# Reading a Nanobody Interface, One Variant at a Time

The target is a protein-tyrosine-phosphatase from Gemmatimonadota; the sequence may be one domain of it.

Target: MSEGRRETPDLARVRNLLFVCTGNTCRSPMAEVLARAALAARLPDVAVESAGTFAAPGVPAAEDARAVTARHGLDLEDHRSRPLTPDMAARADLVLCMSESHRRSASELGAGGRAVLLSHYLPEGDPLRDRSIVDPVGGGPEAYRDAFEVLERAVDDLAARLIQARAGRPGRRDED

Starting nanobody: EVQLVESGGGLVQAGGSLRLSCVASGIILADSLNAWYRQPPGNERDWVATIQGSVTHYADSVKGRFTVSRDNAKNTLYLQMNSLEPEDTATYYCWDALAQIWGQGTLVTVSS

Predicted starting complex, target first:
């Protein structure tokens, strides 16, 4: 049992990713489309979703989130926010959280040790590794660009680890 | 017990204004995210506006005509609706993220 967790997530078995922030209009939608794009060619069987710990249902992504995402060739126009539910938390193989409070909420709803900070997947030398990802709300386009760049780095590393794990663990990954 | 109670609906002519209220009990709105939705006759419930702290957001169809606000001392959420159109006819609901509950709804009818 490692630091703060009873079990290590088996990345080779991941088939459902859930990104979690508060409102599901800024950080988690951006992470969702980044992950979907990063995994599409190599792991198209991985479902990618997002939700919010305090989210109104059916709300579009924030304008600045849509704008920064579009500048990177990705599309958030069809995103509609969803409140995080126990069923979502239970169904996800890995729950990627923007802050410790999100991680705790997801864990308590049924994710348990599958709820982890997304920033854990930043490269080892990154000063933001294992820190909460700053909420860009109210900070204007620059804050959203900064948040997007942190999310992109973390998601790219996570995607690389998922791809590596799928290739590196034959035979042990066929059991539930 | 947690409740949200909407009021202020009614019949109004196109171009008119209405102010809807949503009074909360058993929960403090100041700590939450609140939203207004509307359900046109025979249609699904659609998002209208959201408020959290001082930050507000609006559906494109109501931007510039509707204003969401909150009086934390009265624990009440408001929707000011101006320049009403027949397409705004719906039952309006408030919603609270902390309790994840809906109000009972208040009917707004906009006649041409």
């Amino acid at each position: 049992m490692s630091e703060g967790r009873r079990e290590t997530p088996d990345l080779a078995r991941v088939r459902n990713l859930l990104f979690v922030c508060t409102g599901n209009t800024c950080r988690s939608p951006m992470a969702e489309v980044l992950a979907r794009a990063a995994l599409a060619a190599r792991l198209p069987d991985v479902a990618v979703e997002s939700a919010g710990t305090f989210a109104a249902p059916g709300v579009p992504a924030a304008e600045d989130a849509r704008a920064v995402t579009a500048r990177h060739g990705l599309d958030l126009e069809d995103h509609r926010s969803r409140p995080l539910t126990p069923d979502m938390a239970a169904r996800a193989d890995l729950v990627l959280c923007m802050s410790e409070s999100h991680r705790r909420s997801a864990s308590e709803l049924g994710a348990g040790g599958r709820a982890v900070l997304l920033s854990h997947y930043l490269p080892e030398g990154d000063p933001l590794r294992d820190r909460s990802i700053v909420d860009p709300v109210g900070g204007g386009p620059e804050a959203y660009r900064d948040a997007f760049e942190v999310l992109e780095r973390a998601v790219d590393d996570l995607a690389a680890r998922l791809i590596q794990a799928r290739a590196g663990r034959p035979g042990r990954r066929d059991e539930d | 017990e947690v409740q949200l109670v909407e009021s202020g609906g009614g019949l109004v002519q196109a171009g008119g204004s209405l102010r809807l209220s949503c009074v909360a009990s058993g929960i403090i709105l100041a700590d939450s995210l609140n939203a207004w939705y509307r359900q046109p006759p025979g249609n699904e419930r659609d998002w209208v506006a959201t408020i959290q702290g001082s930050v507000t957001h609006y559906a494109d169809s109501v931007k510039g005509r509707f204003t969401v606000s909150r009086d934390n001392a009265k624990n009440t959420l408001y929707l000011q609706m101006n320049s009403l159109e027949p397409e705004d006819t719906a039952t309006y609901y408030c919603w609270d993220a902390l309790a994840q509950i809906w109000g009972q709804g208040t009917l707004v009818t906009v006649s041409s």

Residues are numbered sequentially along each chain as shown. Every structure here, and every effect on binding, comes from a computer model's prediction, not from a laboratory measurement.

## CDR loops facing Phe54 to Pro57

What happens when p.Val55Arg in CDR2 and p.Ala97Ser in CDR3 are made together in the starting design, the first parent?

Prediction: the variant scores below the parent, which stays unchanged. In the parent, binder Val55 lightly touches target Val137, and binder Ala97 packs against target Phe54. The model settles on no reliable pose for the variant, so the new contacts can't be read. A likely reason is that a charged arginine and a polar serine suit these nonpolar neighbors less well.

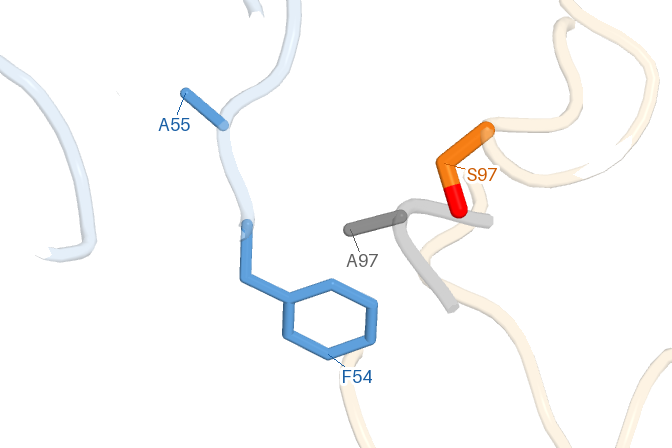
Close-up of p.Ala97Ser on the binder, with target residues Phe54 and Ala55. Only one of the repeated predictions is pictured each time, with dashes for its possible hydrogen bonds; the discussion ignores those that don't recur across predictions.

Would leucine do better at two positions at once, with p.Val55Leu in CDR2 and p.Trp95Leu in CDR3?

Prediction: this pair is disfavored by the calculation, and the parent is kept. Binder Trp95 starts out packed against target Ala55, Ala56 and Pro57, while Val55 only grazes Val137. The variant's pose is too uncertain to show what replaces those contacts. Leucine is still nonpolar, so the loss of tryptophan's broad aromatic ring is a plausible cause, though the edit at 55 may contribute.

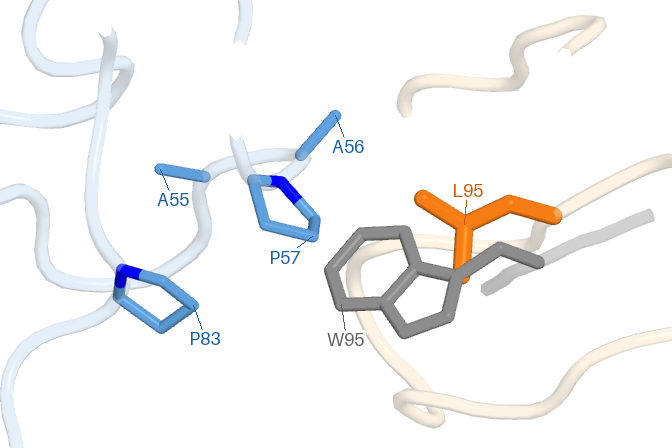
Close-up of p.Trp95Leu on the binder, with target residues Ala55, Ala56, Pro57 and Pro83.

How does the parent respond to p.Leu33Asp in CDR1 combined with p.Leu98Tyr in CDR3?

Prediction: the combination is harmful, and neither edit is carried forward. In the parent, Leu33 rests on target Ala56 and Leu98 on target Phe54. No dependable pose emerges for the variant. Aspartate puts a negative charge where a nonpolar side chain met alanine, which probably costs something; the share owed to the bulkier tyrosine is unknown.

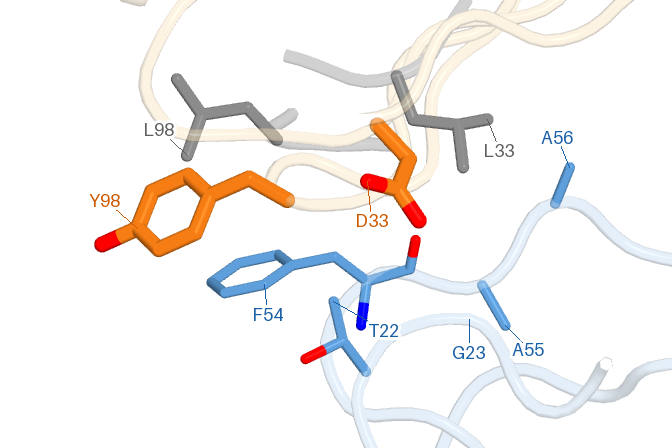
Close-up of p.Leu33Asp and p.Leu98Tyr on the binder, with target residues Thr22, Gly23, Phe54, Ala55 and Ala56.

## Positions 52, 95 and 100

What if CDR2 takes p.Gln52Arg while CDR3 takes p.Trp95Tyr?

Prediction: the variant scores above the parent and becomes the new parent, carrying both Arg52 and Tyr95. Gln52 had no steady contact with the target; Arg52 now brushes target Thr22. Tyr95 keeps the packing on Ala56 and Pro57 but gives up Ala55. Tyrosine retains an aromatic ring, which may be why that packing survives. The two edits arrive together, so the gain can't be assigned to either.

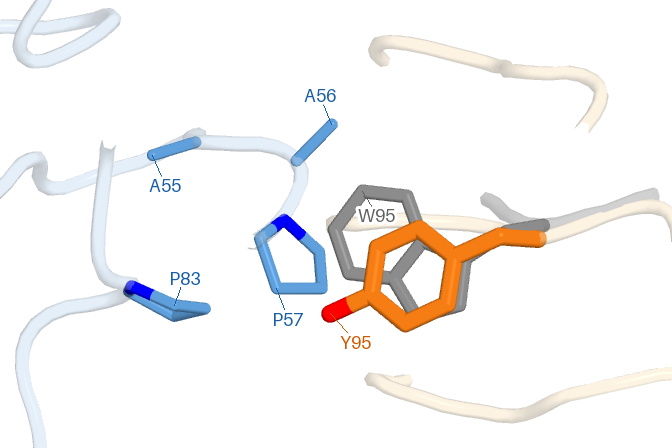
Close-up of p.Trp95Tyr on the binder, with target residues Ala55, Ala56, Pro57 and Pro83.

Can CDR3 of this parent accept p.Tyr95Asp together with p.Gln100Met?

Prediction: predicted affinity falls sharply, so Tyr95 and Gln100 remain. Tyr95 had been packed on target Ala56 and Pro57, and Gln100 had lightly touched Pro83 and Leu84. The model offers no trustworthy arrangement for the variant. Aspartate is small, charged and without a ring, a poor match for alanine and proline, which may explain much of the drop.

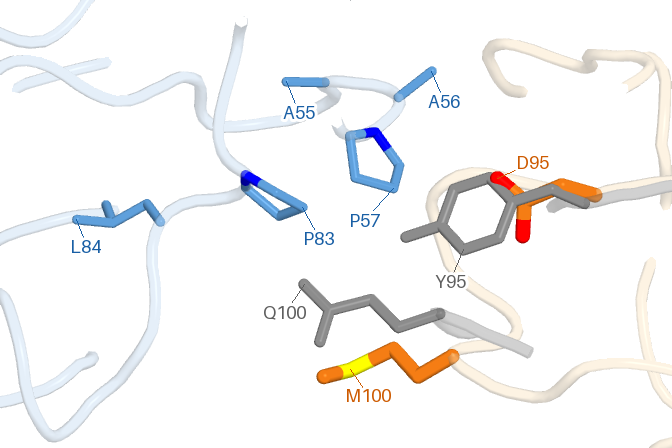
Close-up of p.Tyr95Asp and p.Gln100Met on the binder, laid onto the earlier design's pose, with target residues Ala55, Ala56, Pro57, Pro83 and Leu84.

## Around Phe54 and Ala56

What does p.His57Trp in CDR2 do when p.Leu98Ala in CDR3 comes with it?

Prediction: the pair is helpful, and Trp57 and Ala98 both join the parent. His57 had no lasting contact, whereas Trp57 lightly touches target Thr25. At 98, the much smaller alanine still packs on Phe54. Perhaps this spot needs only a small nonpolar side chain, but the pairing leaves open which edit brings the improvement.

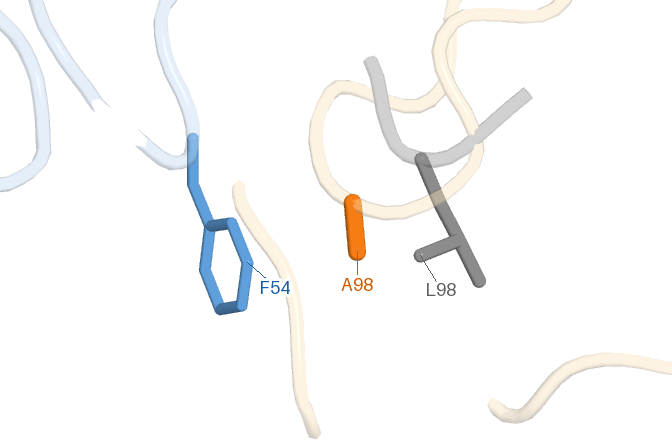
Close-up of p.Leu98Ala on the binder, with target residue Phe54.

Is there room for larger side chains through p.Ala35Glu in CDR1 and p.Ala97Leu in CDR3?

Prediction: the modelled interaction gets much weaker, and the parent keeps both alanines. Ala35 had made slight contact with target Ala56, and Ala97 had packed on Phe54 and Ala55. Nothing firm can be said about the variant's own contacts, as its pose is unreliable. Both replacements are bulkier, so crowding is a reasonable guess.

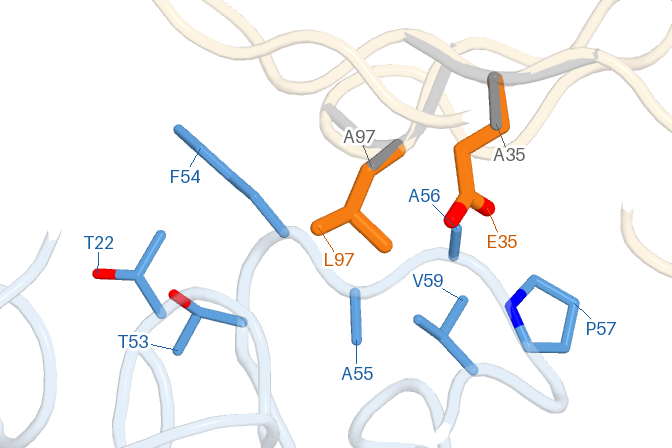
Close-up of p.Ala97Leu and p.Ala35Glu on the binder, laid onto the earlier design's pose, with target residues Thr22, Thr53, Phe54, Ala55, Ala56, Pro57 and Val59.

## Position 52 near Arg27 and Asp135

What follows from p.Arg52Gln in CDR2 alongside p.Ala97Ser in CDR3?

Prediction: the variant scores far below the parent, and Arg52 and Ala97 stay. In this parent, Arg52 packs on target Thr22 and forms a salt bridge with target Asp135, although it also lies near the like-charged target Arg27. Ala97 packs on Phe54 and Ala55. The variant yields no confident pose. Glutamine has no charge with which to make the salt bridge, which probably hurts, but serine's part isn't separated.

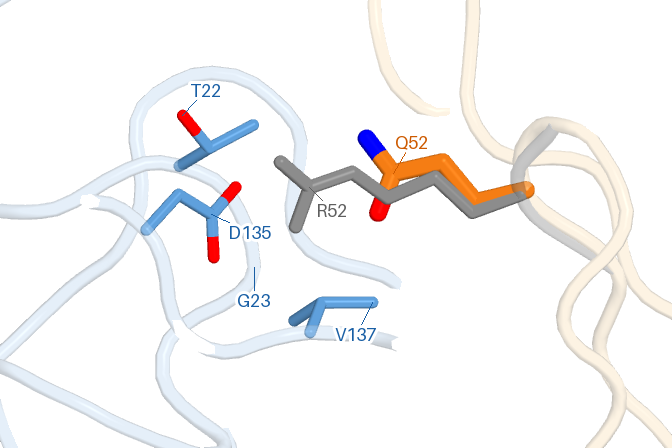
Close-up of p.Arg52Gln on the binder, laid onto the earlier design's pose, with target residues Thr22, Gly23, Asp135 and Val137.

What if the charge at 52 is reversed by p.Arg52Glu, with p.Ala35Val added in CDR1?

Prediction: the calculation strongly disfavors this variant, and the parent is retained. Here the new contacts are visible. Glu52 merely skims target Val137, and the packing on Thr22 and the salt bridge with Asp135 are gone. Val35 lightly touches Ala56 and Val59. Elsewhere, binder Leu33 no longer packs on Ala56, nor Ala97 on Phe54. Glutamate shares Asp135's negative charge, so repulsion is a likely contributor.

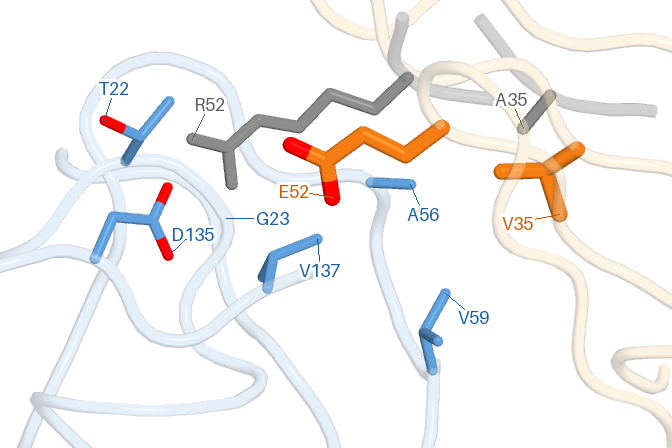
Close-up of p.Arg52Glu and p.Ala35Val on the binder, with target residues Thr22, Gly23, Ala56, Val59, Asp135 and Val137.

## Tyr95 and its neighbors

Does p.Ala35Val in CDR1 fare differently when paired with p.Tyr95Leu in CDR3?

Prediction: predicted affinity drops by a large margin, and the edits are set aside. The parent's Tyr95 packs on target Ala56 and Pro57, with Ala35 close by at Ala56. The variant's pose is too doubtful to compare. Leucine removes the aromatic ring, the likeliest loss, though valine at 35 could also matter.

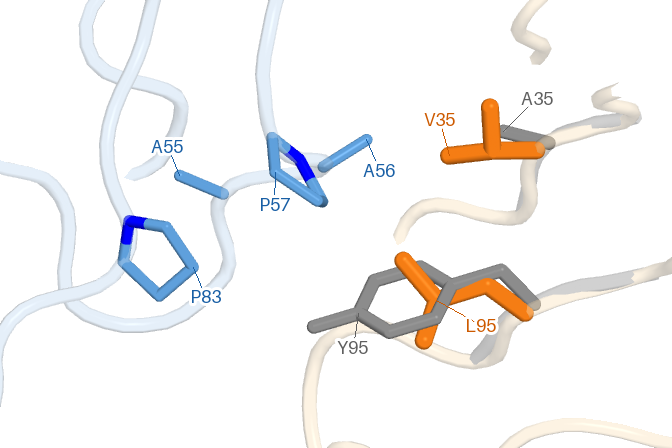
Close-up of p.Tyr95Leu and p.Ala35Val on the binder, laid onto the earlier design's pose, with target residues Ala55, Ala56, Pro57 and Pro83.

What if positions 52 and 95 return to their original residues, through p.Arg52Gln and p.Tyr95Trp?

Prediction: the double edit is very harmful, and the parent holds. It puts at risk Arg52's salt bridge with target Asp135 and Tyr95's packing on Ala56 and Pro57, but the variant's replacement contacts can't be determined. Since tryptophan is also aromatic, the loss of arginine's charge is one plausible reason. The pair supports keeping Arg52 and Tyr95 together without showing which matters more.

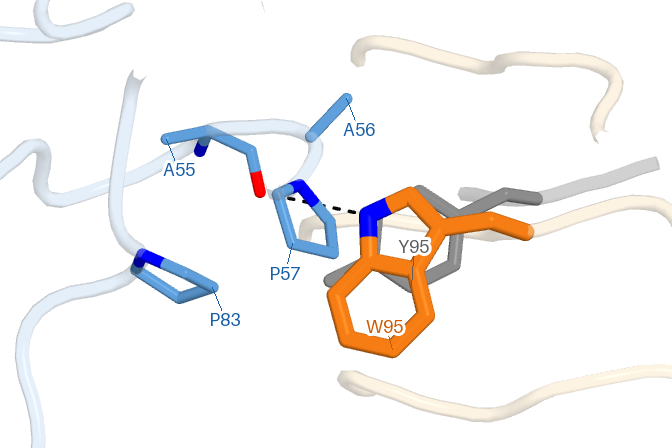
Close-up of p.Tyr95Trp on the binder, with target residues Ala55, Ala56, Pro57 and Pro83.

## The tips of CDR1 and CDR3

How does the parent take p.Asp31Glu in CDR1 with p.Ala97Gly in CDR3?

Prediction: the variant is strongly favored, scoring far above the parent, and Glu31 and Gly97 are carried forward. Glu31 touches target Phe54 as lightly as Asp31 did. Gly97 makes only slight contact with Thr53, Phe54 and Ala55, less than alanine's packing. The visible gain lies elsewhere: the side chain of binder Tyr95 now hydrogen-bonds to the backbone of target Ala55. That bond may help, but the contacts don't fully account for so large a rise.

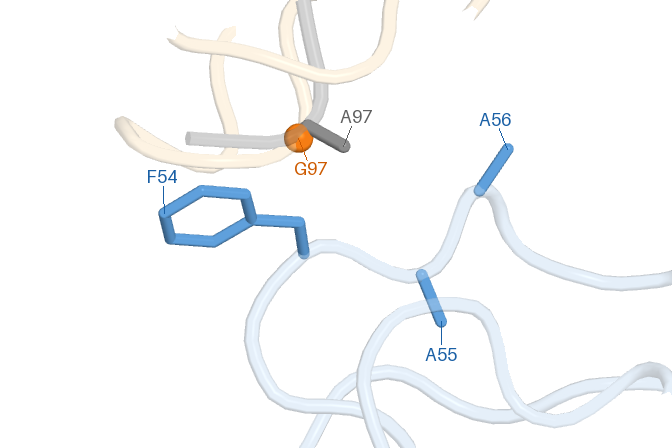
Close-up of p.Ala97Gly on the binder, with target residues Phe54, Ala55 and Ala56.

Can p.Leu33Gln in CDR1 and p.Gln100Phe in CDR3 trade places in polarity without a penalty?

Prediction: no; the modelled interaction becomes far weaker, and the parent is unchanged. Leu33's packing on target Phe54 and Ala56 shrinks to slight touches by Gln33 on Gly23, Phe54, Ala55 and Ala56. Phe100 packs on Pro83, but its side chain can't replace Gln100's hydrogen bond to the backbone of Leu84, a probable cost. Tyr95 also loses its hydrogen bond to Ala55, Tyr37 its packing on Ala56, and Trp57 swaps Val137 for Ala62.

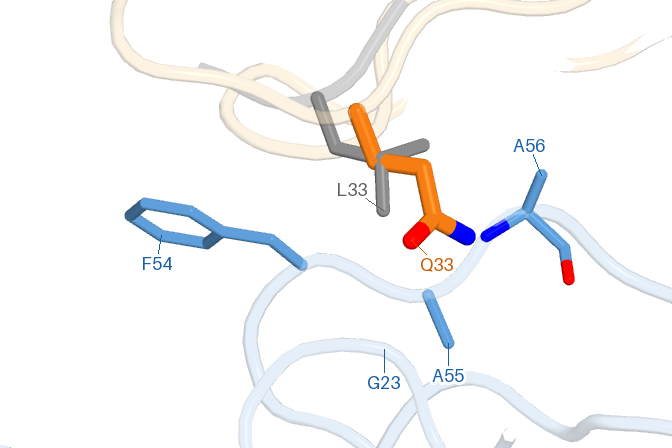
Close-up of p.Leu33Gln on the binder, with target residues Gly23, Phe54, Ala55 and Ala56.

What comes of p.Ser32Trp in CDR1 together with p.Tyr95Met in CDR3?

Prediction: the variant scores far below the parent, and both edits are dropped. Trp32 packs on target Phe54, where Ser32 made only light contact, and binder Lys63 gains a salt bridge with target Glu63. Met95 still packs on Ala56 and Pro57 but lacks the hydroxyl that could keep tyrosine's hydrogen bond to Ala55, a likely loss. Gln100's hydrogen bond moves from the backbone of Leu84 to that of Ala55. Added contacts evidently don't guarantee a better prediction.

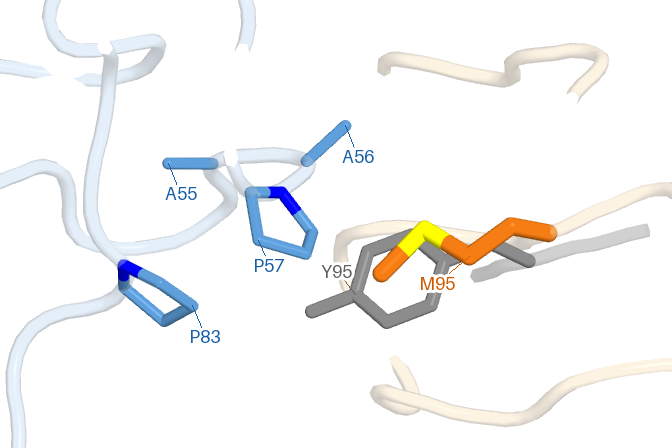
Close-up of p.Tyr95Met on the binder, with target residues Ala55, Ala56, Pro57 and Pro83.

## CDR2 beside Val59

Do the modest changes p.Ser32Thr in CDR1 and p.Thr50Val in CDR2 shift the result?

Prediction: the pair is essentially harmless, scoring about level with the parent, which is kept. Position 32 still lightly touches target Phe54, and position 50 still lightly touches target Val59. Both swaps are small in size, which fits the near-identical contacts and outcome.

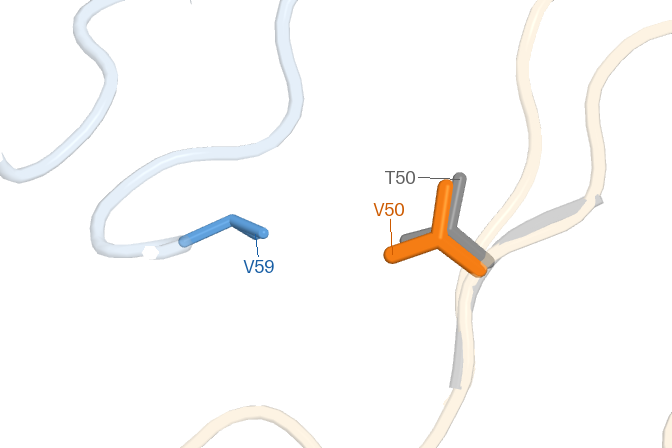
Close-up of p.Thr50Val on the binder, with target residue Val59.

What is the effect of p.Thr50Gly in CDR2 with p.Tyr95Lys in CDR3?

Prediction: the variant is heavily disfavored, and the parent remains in place. Thr50 had touched Val59 slightly, while Tyr95 had packed on Ala56 and Pro57 and hydrogen-bonded to the backbone of Ala55. The variant has no pose firm enough to interpret. Lysine brings a charge and no aromatic ring to a largely nonpolar patch, a likely problem; glycine's effect is not isolated.

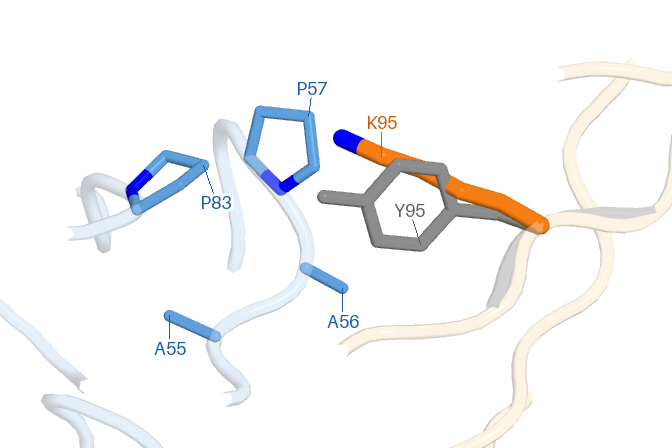
Close-up of p.Tyr95Lys on the binder, laid onto the earlier design's pose, with target residues Ala55, Ala56, Pro57 and Pro83.

The overall best design is therefore the parent carrying p.Asp31Glu, p.Gln52Arg, p.His57Trp, p.Trp95Tyr, p.Ala97Gly and p.Leu98Ala. It scores far above the starting design, and its modelled interface is confident.

Final nanobody: EVQLVESGGGLVQAGGSLRLSCVASGIILAESLNAWYRQPPGNERDWVATIRGSVTWYADSVKGRFTVSRDNAKNTLYLQMNSLEPEDTATYYCYDGAAQIWGQGTLVTVSS

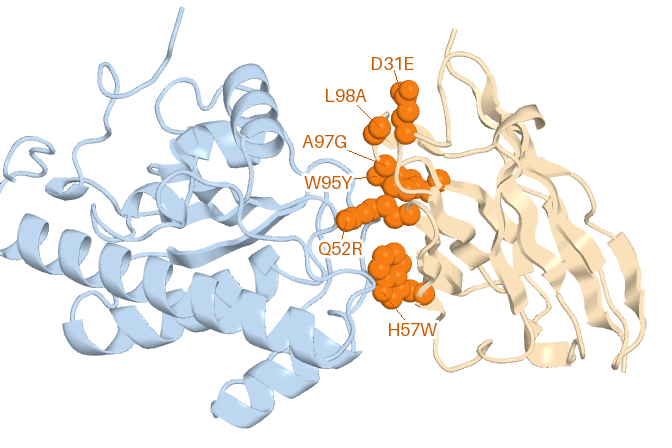
The whole final complex, with the target in pale blue, the binder in pale orange, and the side chains that differ from the start shown as orange spheres.

## What this target wants from a binder

The predictions favor an aromatic side chain with a hydroxyl at binder position 95. Tyr95 packs on target Ala56 and Pro57 and hydrogen-bonds to the backbone of Ala55. Leucine, methionine, aspartate and lysine all appear in losing variants, as does a return to tryptophan, though always beside another edit.

At 52, they favor a positive charge that can pair with target Asp135, despite nearby Arg27. Glutamine and glutamate both accompany large losses there.

Near Phe54 and Ala56, they favor a nonpolar leucine at 33 and small residues at 97 and 98. Aspartate or glutamine at 33, serine or leucine at 97, and tyrosine at 98 are best avoided, with the caution that none was tried alone. Alanine at 35 also looks safer than valine or glutamate.

At 100, glutamine is preferred for its hydrogen bond to the backbone of Leu84; methionine and phenylalanine both come with large losses. Val55 and Trp57 pack on Val137 in the final model, and arginine or leucine at 55 appears only in losing pairs. Position 50 seems to tolerate threonine or valine.

Framework residues Tyr37, Trp47 and Trp102 pack along Ala56, Pro57, Val59 and Pro60. They were never edited, so keeping them is prudent rather than proven.